# Fitting a nanobody to a Polynucleobacter lipoprotein

A tryptophan lies on a strand of the major membrane immunogen, a membrane-anchored lipoprotein from Polynucleobacter and our target. The site around it includes a proline-bearing loop, nonpolar side chains and an acidic stretch of helix. The binder is a 112-residue nanobody.

Target sequence: MNKYTILIMLFSTCLIAACSKSDNTKLSAEKSLELSKKCSDQSIIAFKQLGFKVGTTDFYENHYNNKLNKCFILIQSPIATASANKQLIDAFELKSYAYWEVRFDNKKLENAFQVCEITIPNEPKKLCKSADDFDKFVSAYMNE

Starting nanobody: EVQLVESGGGLVQAGGSLRLSCVASGIDISDHWLAWYRQPPGNERDWVATISDKITVYADSVKGRFTVSRDNAKNTLYLQMNSLEPEDTATYYCWDFDTVIWGQGTLVTVSS

In silico complex, binder last:
Amino acid sequence: MNKYTILIMLFSTCLIAACSKSDNTKLSAEKSLELSKKCSDQSIIAFKQLGFKVGTTDFYENHYNNKLNKCFILIQSPIATASANKQLIDAFELKSYAYWEVRFDNKKLENAFQVCEITIPNEPKKLCKSADDFDKFVSAYMNE
Amino acid sequence: EVQLVESGGGLVQAGGSLRLSCVASGIDISDHWLAWYRQPPGNERDWVATISDKITVYADSVKGRFTVSRDNAKNTLYLQMNSLEPEDTATYYCWDFDTVIWGQGTLVTVSS
């Protein structure tokens, strides 16, 4: 169990009446586990719906973000021949939040280039500068 | 100055082993996606292996014979090559996907 599950339990809300901190924390932990299981189940579905196959070099991580109340899938395609990329996607709505890619030509690696985009739904597209910027942006979604 | 420098190449008999090193300077390659490529004489570069903090993947032609690893404390990527065949003769390059740089290469010659 990771540190973010404990943090999420501390920020759980009681709807109307003052609840004991102990009871609220227990309900938040059980709810968080349920949401994490649902997110895991949906992430496999999303991975396949997006055209990826289990058992290839492509892989993913999933995380239920309690602050945003959304399930995220981070898909990583390390390479077979011509590109490597990472994509942060809402696993239920299949909407992209961020995209990073290096495209290259095996014959001319000096012609390689990268793309780094932040694509939060209903916001203007932004460019990030590097893989490090992409990873920092993604960390807010995948670790909180 | 940002650099990747390969070393450890040389002449080796078929069936032998070599260990290649790629030392990074000017950048911290911890948690980077790193790869080995090779270019046989007169041929195109071929992908050999990729390593991240999560997975390691290999080309079918080297699977079981080559092992990629890294030592983050030394900022170094390694390629252990065992059971070498003449077809493994190539210049070997390390590549950093995160910064889009590669080294100068190190020549491996495998004689029969």
């Amino acid at each position: 169990m990771n540190k973010y599950t404990i943090l999420i339990m501390l920020f759980s809300t009681c709807l109307i009446a003052a609840c004991s901190k102990s009871d609220n924390t227990k309900l938040s932990a059980e709810k968080s586990l349920e949401l994490s299981k649902k997110c895991s189940d949906q992430s496999i579905i999303a991975f396949k719906q997006l055209g990826f196959k289990v058992g290839t070099t492509d892989f993913y991580e999933n995380h239920y973000n309690n602050k945003l109340n959304k399930c995220f899938i981070l898909i990583q395609s390390p390479i077979a021949t011509a590109s490597a990329n990472k994509q942060l996607i809402d696993a239920f709505e299949l909407k992209s939040y961020a995209y990073w890619e290096v495209r290259f030509d095996n014959k001319k690696l000096e012609n390689a280039f990268q793309v780094c985009e932040i694509t939060i739904p209903n916001e203007p597209k932004k460019l990030c500068k590097s893989a490090d910027d992409f990873d920092k942006f993604v960390s807010a979604y995948m670790n909180e | 100055e940002v650099q990747l420098v390969e070393s450890g190449g040389g002449l080796v008999q078929a069936g032998g082993s070599l260990r290649l090193s790629c030392v990074a300077s000017g950048i911290d390659i911890s948690d980077h996606w790193l790869a080995w490529y090779r270019q046989p004489p007169g041929n195109e570069r071929d992908w050999v292996a990729t390593i991240s903090d999560k997975i390691t993947v290999y080309a079918d032609s080297v699977k079981g014979r080559f092992t990629v690893s890294r030592d983050n404390a030394k900022n170094t990527l390694y390629l252990q090559m065992n059971s070498l065949e003449p077809e493994d003769t190539a210049t070997y390059y390390c590549w950093d996907f995160d910064t889009v740089i590669w080294g100068q290469g190190t020549l491996v010659t495998v004689s029969s």

All structures and binding outcomes here come from a model's predictions, and none is measured. Numbering runs sequentially along each chain and follows no antibody scheme. Each variant carries mutations in the nanobody and is compared with the template, the best design so far.

## CDR1 and CDR2 around the target's Pro78

Problem: What does W33N, in the binding loop CDR1, do?

Solution: It is predicted to be harmful. Binder Trp33 lies against the target's Gln76, Ser77, Pro78, Asn85, Lys86 and Trp100, whereas the variant finds no reliable placement. Asparagine is probably too short and polar to cover this surface.

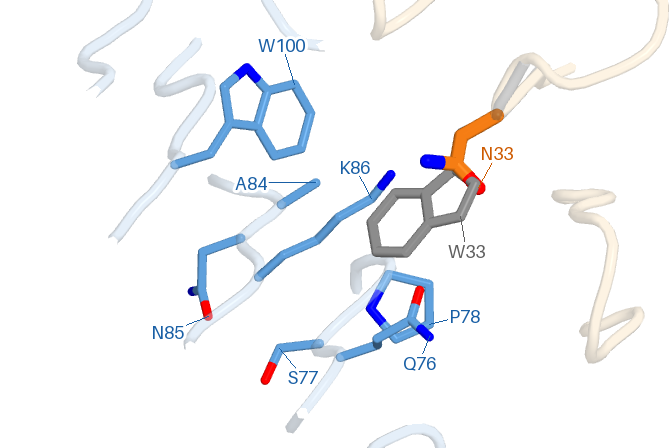
W33N laid onto the earlier pose, with the old side chain gray, the new one orange and target residues, including Pro78 and Trp100, blue. Throughout, dashed lines are the polar contacts of just the one model drawn; the description keeps to bonds found in a majority of the models.

Problem: How does S52T, in CDR2, fare?

Solution: The calculation favors it, and it becomes the template. Serine has no lasting contact, but threonine meets target Pro78, plausibly through its extra methyl group. Binder Thr50 also gains target Ile79, while binder Tyr37 leaves target Phe104.

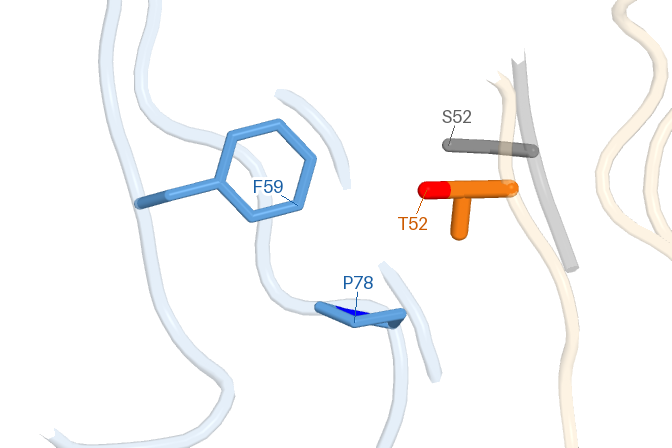
S52T beside target Phe59 and Pro78.

Problem: What follows from T52W at the same position?

Solution: It is expected to reduce affinity sharply. Where threonine rests on target Pro78, tryptophan yields no trustworthy pose, suggesting too little room for its rings.

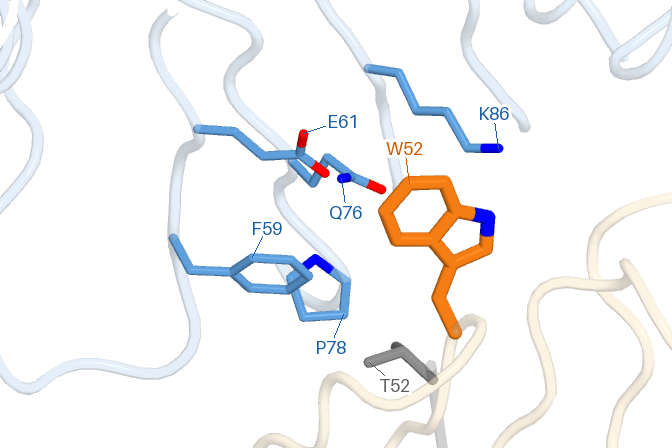
T52W with target Phe59, Glu61 and Pro78.

Problem: How does W33Q combine with T50F and I55Q in CDR2?

Solution: The combination is predicted to be harmless but no improvement, so the template stays. The nanobody shifts, and its Gln33 trades tryptophan's broad patch for target Phe59. Position 50 spreads from target Ile79 to Thr57, Phe59 and Pro78 as well. Position 55 leaves target Thr57 and Phe59 to hydrogen-bond with the backbone of target Thr56. Gains may be offsetting losses.

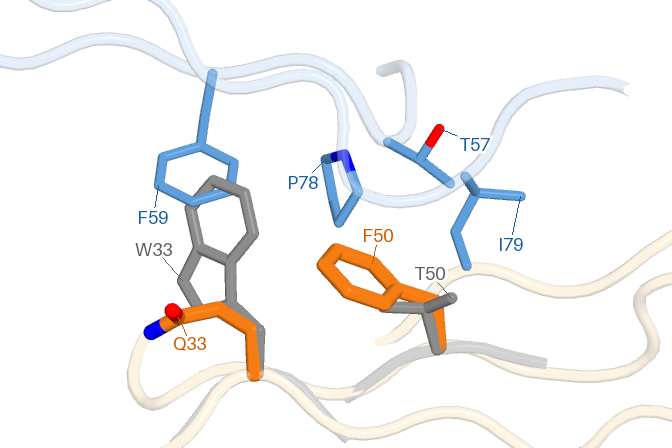
W33Q and T50F near target Thr57, Phe59, Pro78 and Ile79, with the old binder laid onto the new pose.

## The binding loops across the target's strands

Problem: What comes of T52S and K54R in CDR2, with D98N in CDR3?

Solution: This variant is disfavored by the calculation. Binder Arg54 keeps lysine's salt bridge to target Glu61, and binder Asn98 replaces a like-charge encounter with target Asp135 by a hydrogen bond. However, binder Ser52 loses target Pro78. That reversal may contribute, though the mutations are not separated here.

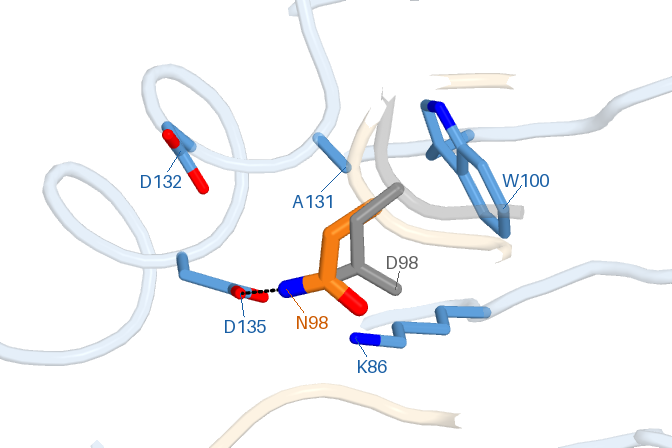
D98N near target Ala131, Asp132 and Asp135.

Problem: Back in CDR1, what is the effect of W33S?

Solution: It is predicted to be very harmful. No dependable pose emerges, probably because tiny serine cannot span target Pro78 and Trp100 as tryptophan does.

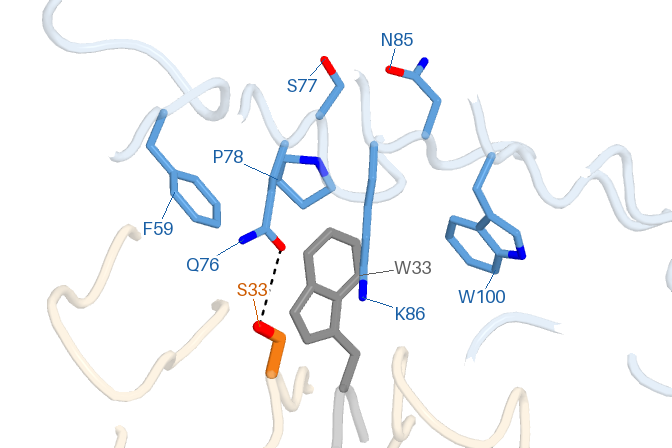
W33S with target Pro78, Lys86 and Trp100.

Problem: How do T52L and K54I fare alongside F97I in CDR3?

Solution: The calculation strongly disfavors them. Position 52 moves from target Pro78 to Phe59, and position 54 loses target Phe59 and the Glu61 salt bridge. Binder Phe97 rests on target Ala84 and Phe104, whereas isoleucine only grazes Ala84, Trp100 and Val102. Any of these changes could matter.

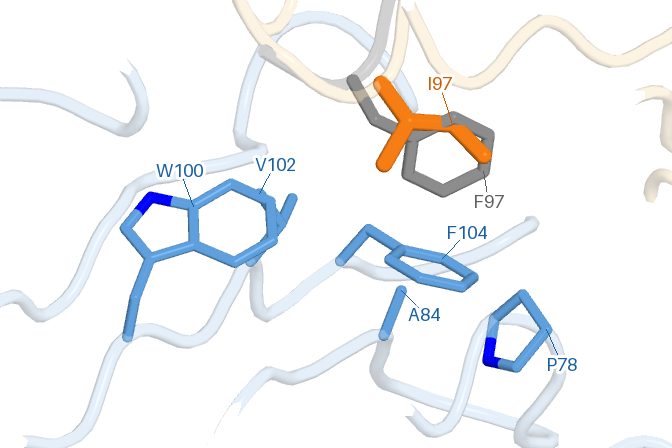
F97I among target Ala84, Trp100, Val102 and Phe104.

Problem: What does T52M do on its own?

Solution: Affinity is expected to fall. Methionine keeps target Pro78 and adds Phe59, but binder Trp33 loses target Ala84 and binder Phe97 loses target Phe104. The longer side chain may unsettle the fit elsewhere.

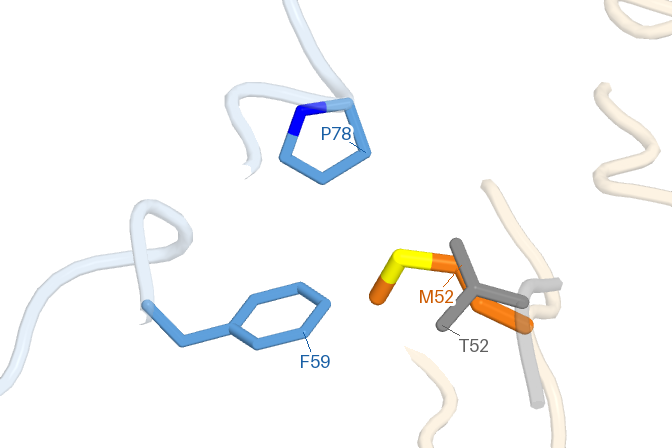
T52M beside target Phe59 and Pro78.

## CDR3 and CDR2 on either side of the site

Problem: How does the interface respond to V100S in CDR3?

Solution: The mutation is predicted to be harmful. Binder Val100 nestles against target Val102, Ala112 and Gln114, while serine offers only a hydrogen bond to Gln114. That bond apparently cannot repay the lost nonpolar packing.

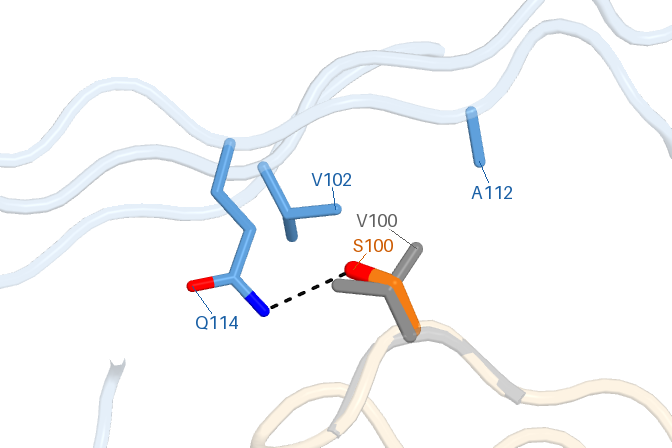
V100S with target Val102, Ala112 and Gln114.

Problem: What happens with D98Y in the same loop?

Solution: It is expected to enhance affinity and joins the template. Aspartate touches target Ala131 but sits near the similarly charged Asp135. Tyrosine keeps Ala131, lies against target Lys86 and Trp100, and hydrogen-bonds to Lys86, while its backbone bonds to target Gln114. Both added contact and relief of repulsion may help.

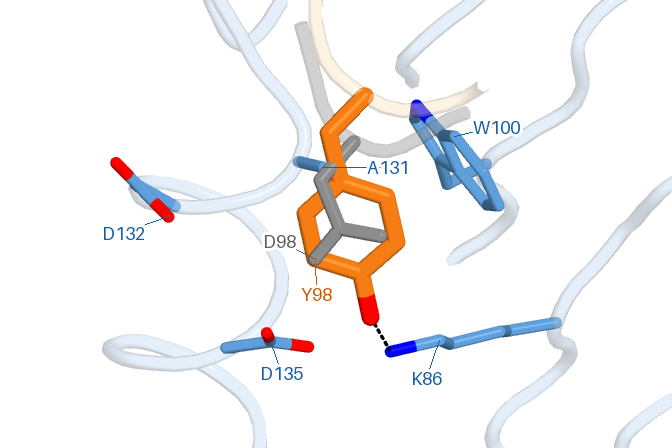
D98Y among target Lys86, Trp100, Ala131 and Asp135.

Problem: In CDR2, what does T50W bring?

Solution: It is strongly disfavored by the calculation. In this template, threonine merely brushes target Pro78, while tryptophan presses against Pro78 and Ile79. These contacts do not explain the setback.

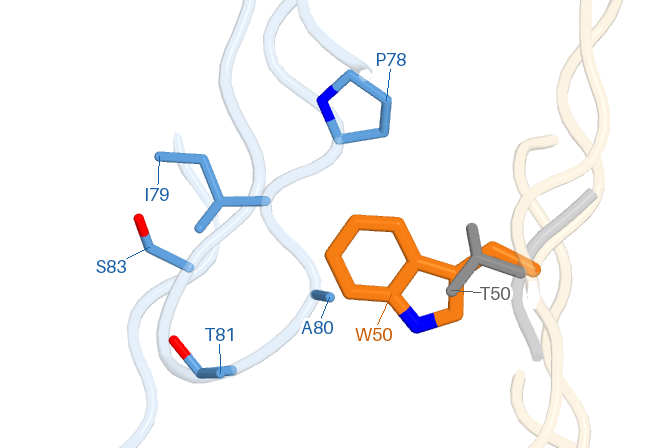
T50W near target Pro78, Ile79 and Ala80.

Problem: How does Y98I, in CDR3, compare with the template?

Solution: A large drop in affinity is expected. Isoleucine retains only target Ala131, giving up Lys86, Trp100 and Gln114, presumably for want of tyrosine's reach and hydroxyl group. Binder Thr52 also loses target Pro78, and binder Lys54 loses its salt bridge.

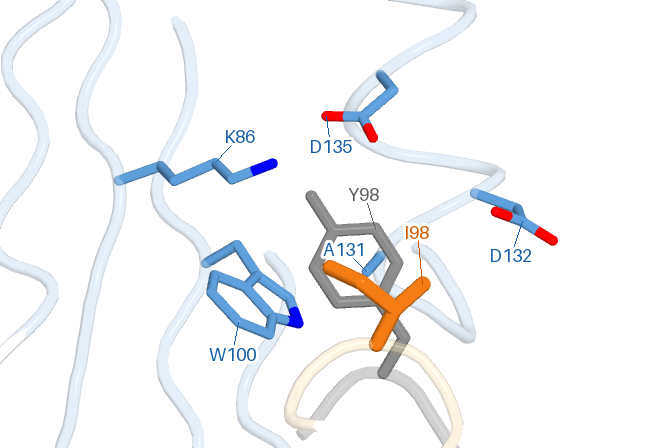
Y98I with target Lys86, Trp100 and Ala131.

Problem: What results from V57I in CDR2, plus F97M and V100L in CDR3?

Solution: Together they are predicted to be helpful, and all enter the template. Binder Ile57 keeps target Thr57 and reaches Pro78 and Ile79. Binder Met97 retains target Phe104 but releases Ala84 and Val102, while binder Leu100 adds target Phe113 to valine's contacts. Elsewhere, binder His32 gains a hydrogen bond to target Asp132, and binder Trp95 meets target Val102. Fuller nonpolar packing is a plausible cause, but no single mutation can take the credit.

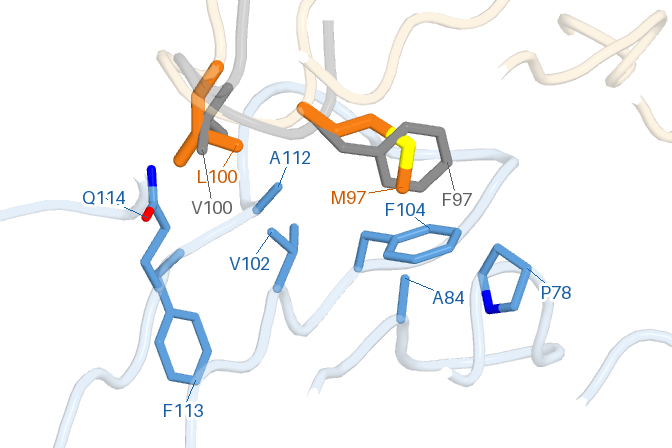
V100L and F97M near target Val102, Phe104, Ala112 and Phe113.

## CDR1 and the target's acidic helix

Problem: What does W33M do in CDR1?

Solution: It is predicted to be harmless, with no gain, so tryptophan stays. Of the old patch, methionine holds only target Pro78 and Trp100. Binder Trp47 and Ile57 lose target Ile79, and binder Tyr98 no longer leans on target Lys86. In possible compensation, binder Tyr37 and Trp47 reach target Ala80, and binder Asp53 hydrogen-bonds to target Gln76.

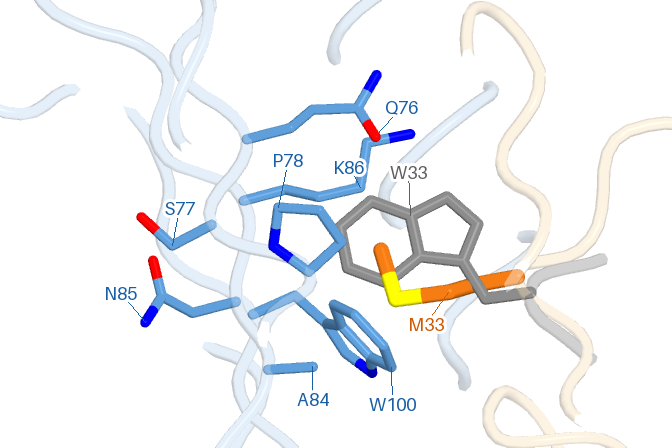
W33M with target Gln76, Pro78, Lys86 and Trp100.

Problem: How do D31H, I57L and Y98D, one in each binding loop, fare?

Solution: The calculation disfavors the set. Position 31 makes no stable contact either way, and binder Leu57 keeps isoleucine's partners. Binder Asp98 loses target Lys86 and Trp100 and puts negative charge near target Asp132 and Asp135, making it the likeliest cause, though it is not isolated. Binder His32 also loses its hydrogen bond.

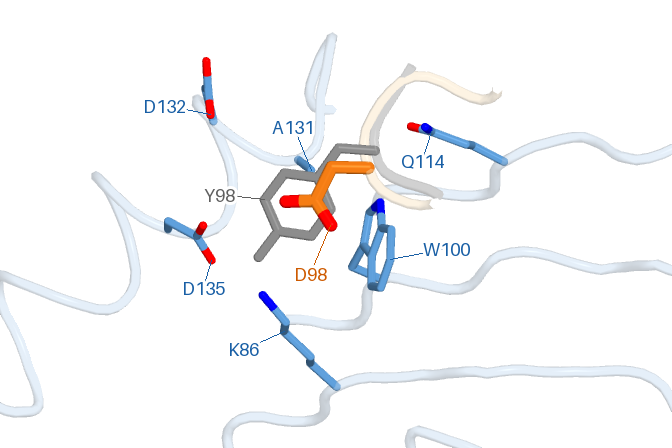
Y98D among target Lys86, Trp100, Asp132 and Asp135.

Problem: What is the effect of H32S in CDR1?

Solution: Predicted affinity is about the same, and the template stands. Serine drops histidine's hydrogen bond to target Asp132, which suggests that the bond is worth little, perhaps because water can replace it.

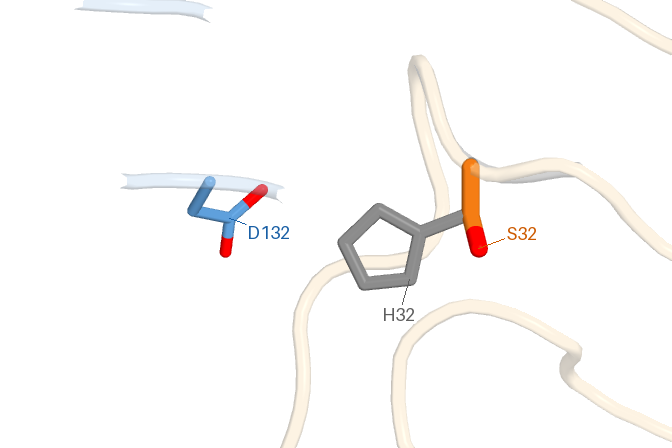
H32S beside target Asp132.

Problem: How does H32D behave at that position?

Solution: The calculation is essentially indifferent, so histidine remains. Aspartate puts a like charge near target Asp132 in place of the hydrogen bond, and binder Tyr98 loses its packing against target Asp135. Solvent may screen the repulsion.

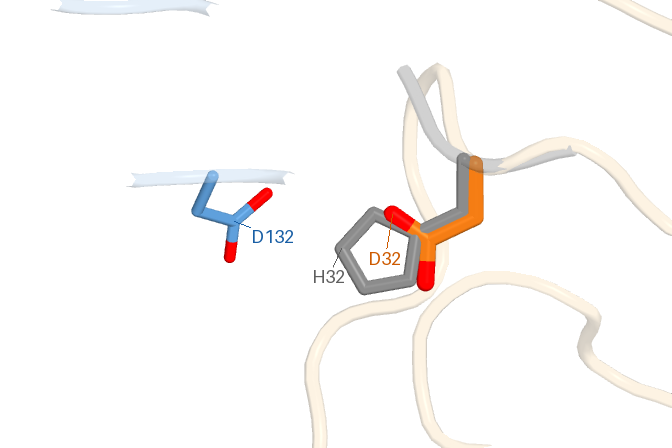
H32D beside target Asp132.

## The whole interface

The best design carries S52T, V57I, F97M, D98Y and V100L. The calculation favors it strongly over the start and models its interface with confidence.

Final nanobody: EVQLVESGGGLVQAGGSLRLSCVASGIDISDHWLAWYRQPPGNERDWVATITDKITIYADSVKGRFTVSRDNAKNTLYLQMNSLEPEDTATYYCWDMYTLIWGQGTLVTVSS

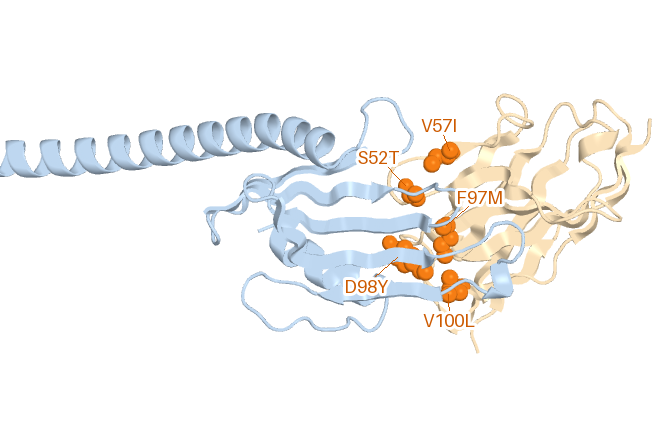
The final complex, with the target pale blue, the binder pale orange and side chains that differ from the start as orange spheres.

The predictions favor a large nonpolar side chain at binder position 33, spanning target Pro78 and Trp100: tryptophan serves, and methionine does about as well. They favor compact threonine at 52 against target Pro78, and tyrosine at 98, combining aromatic packing with hydrogen bonds around target Lys86, Trp100 and Asp135.

Binder Ile57, Met97 and Leu100 are favored as a nonpolar group. The modelled interface also retains binder Trp95 against target Val102, Phe104, Leu109 and Ala112, and binder Lys54 paired with target Glu61, although neither is tested alone. Position 32 tolerates histidine, serine or aspartate.

The predictions argue against short polar residues at binder position 33, serine at 100, methionine or tryptophan at 52, tryptophan at 50, and isoleucine or aspartate at 98.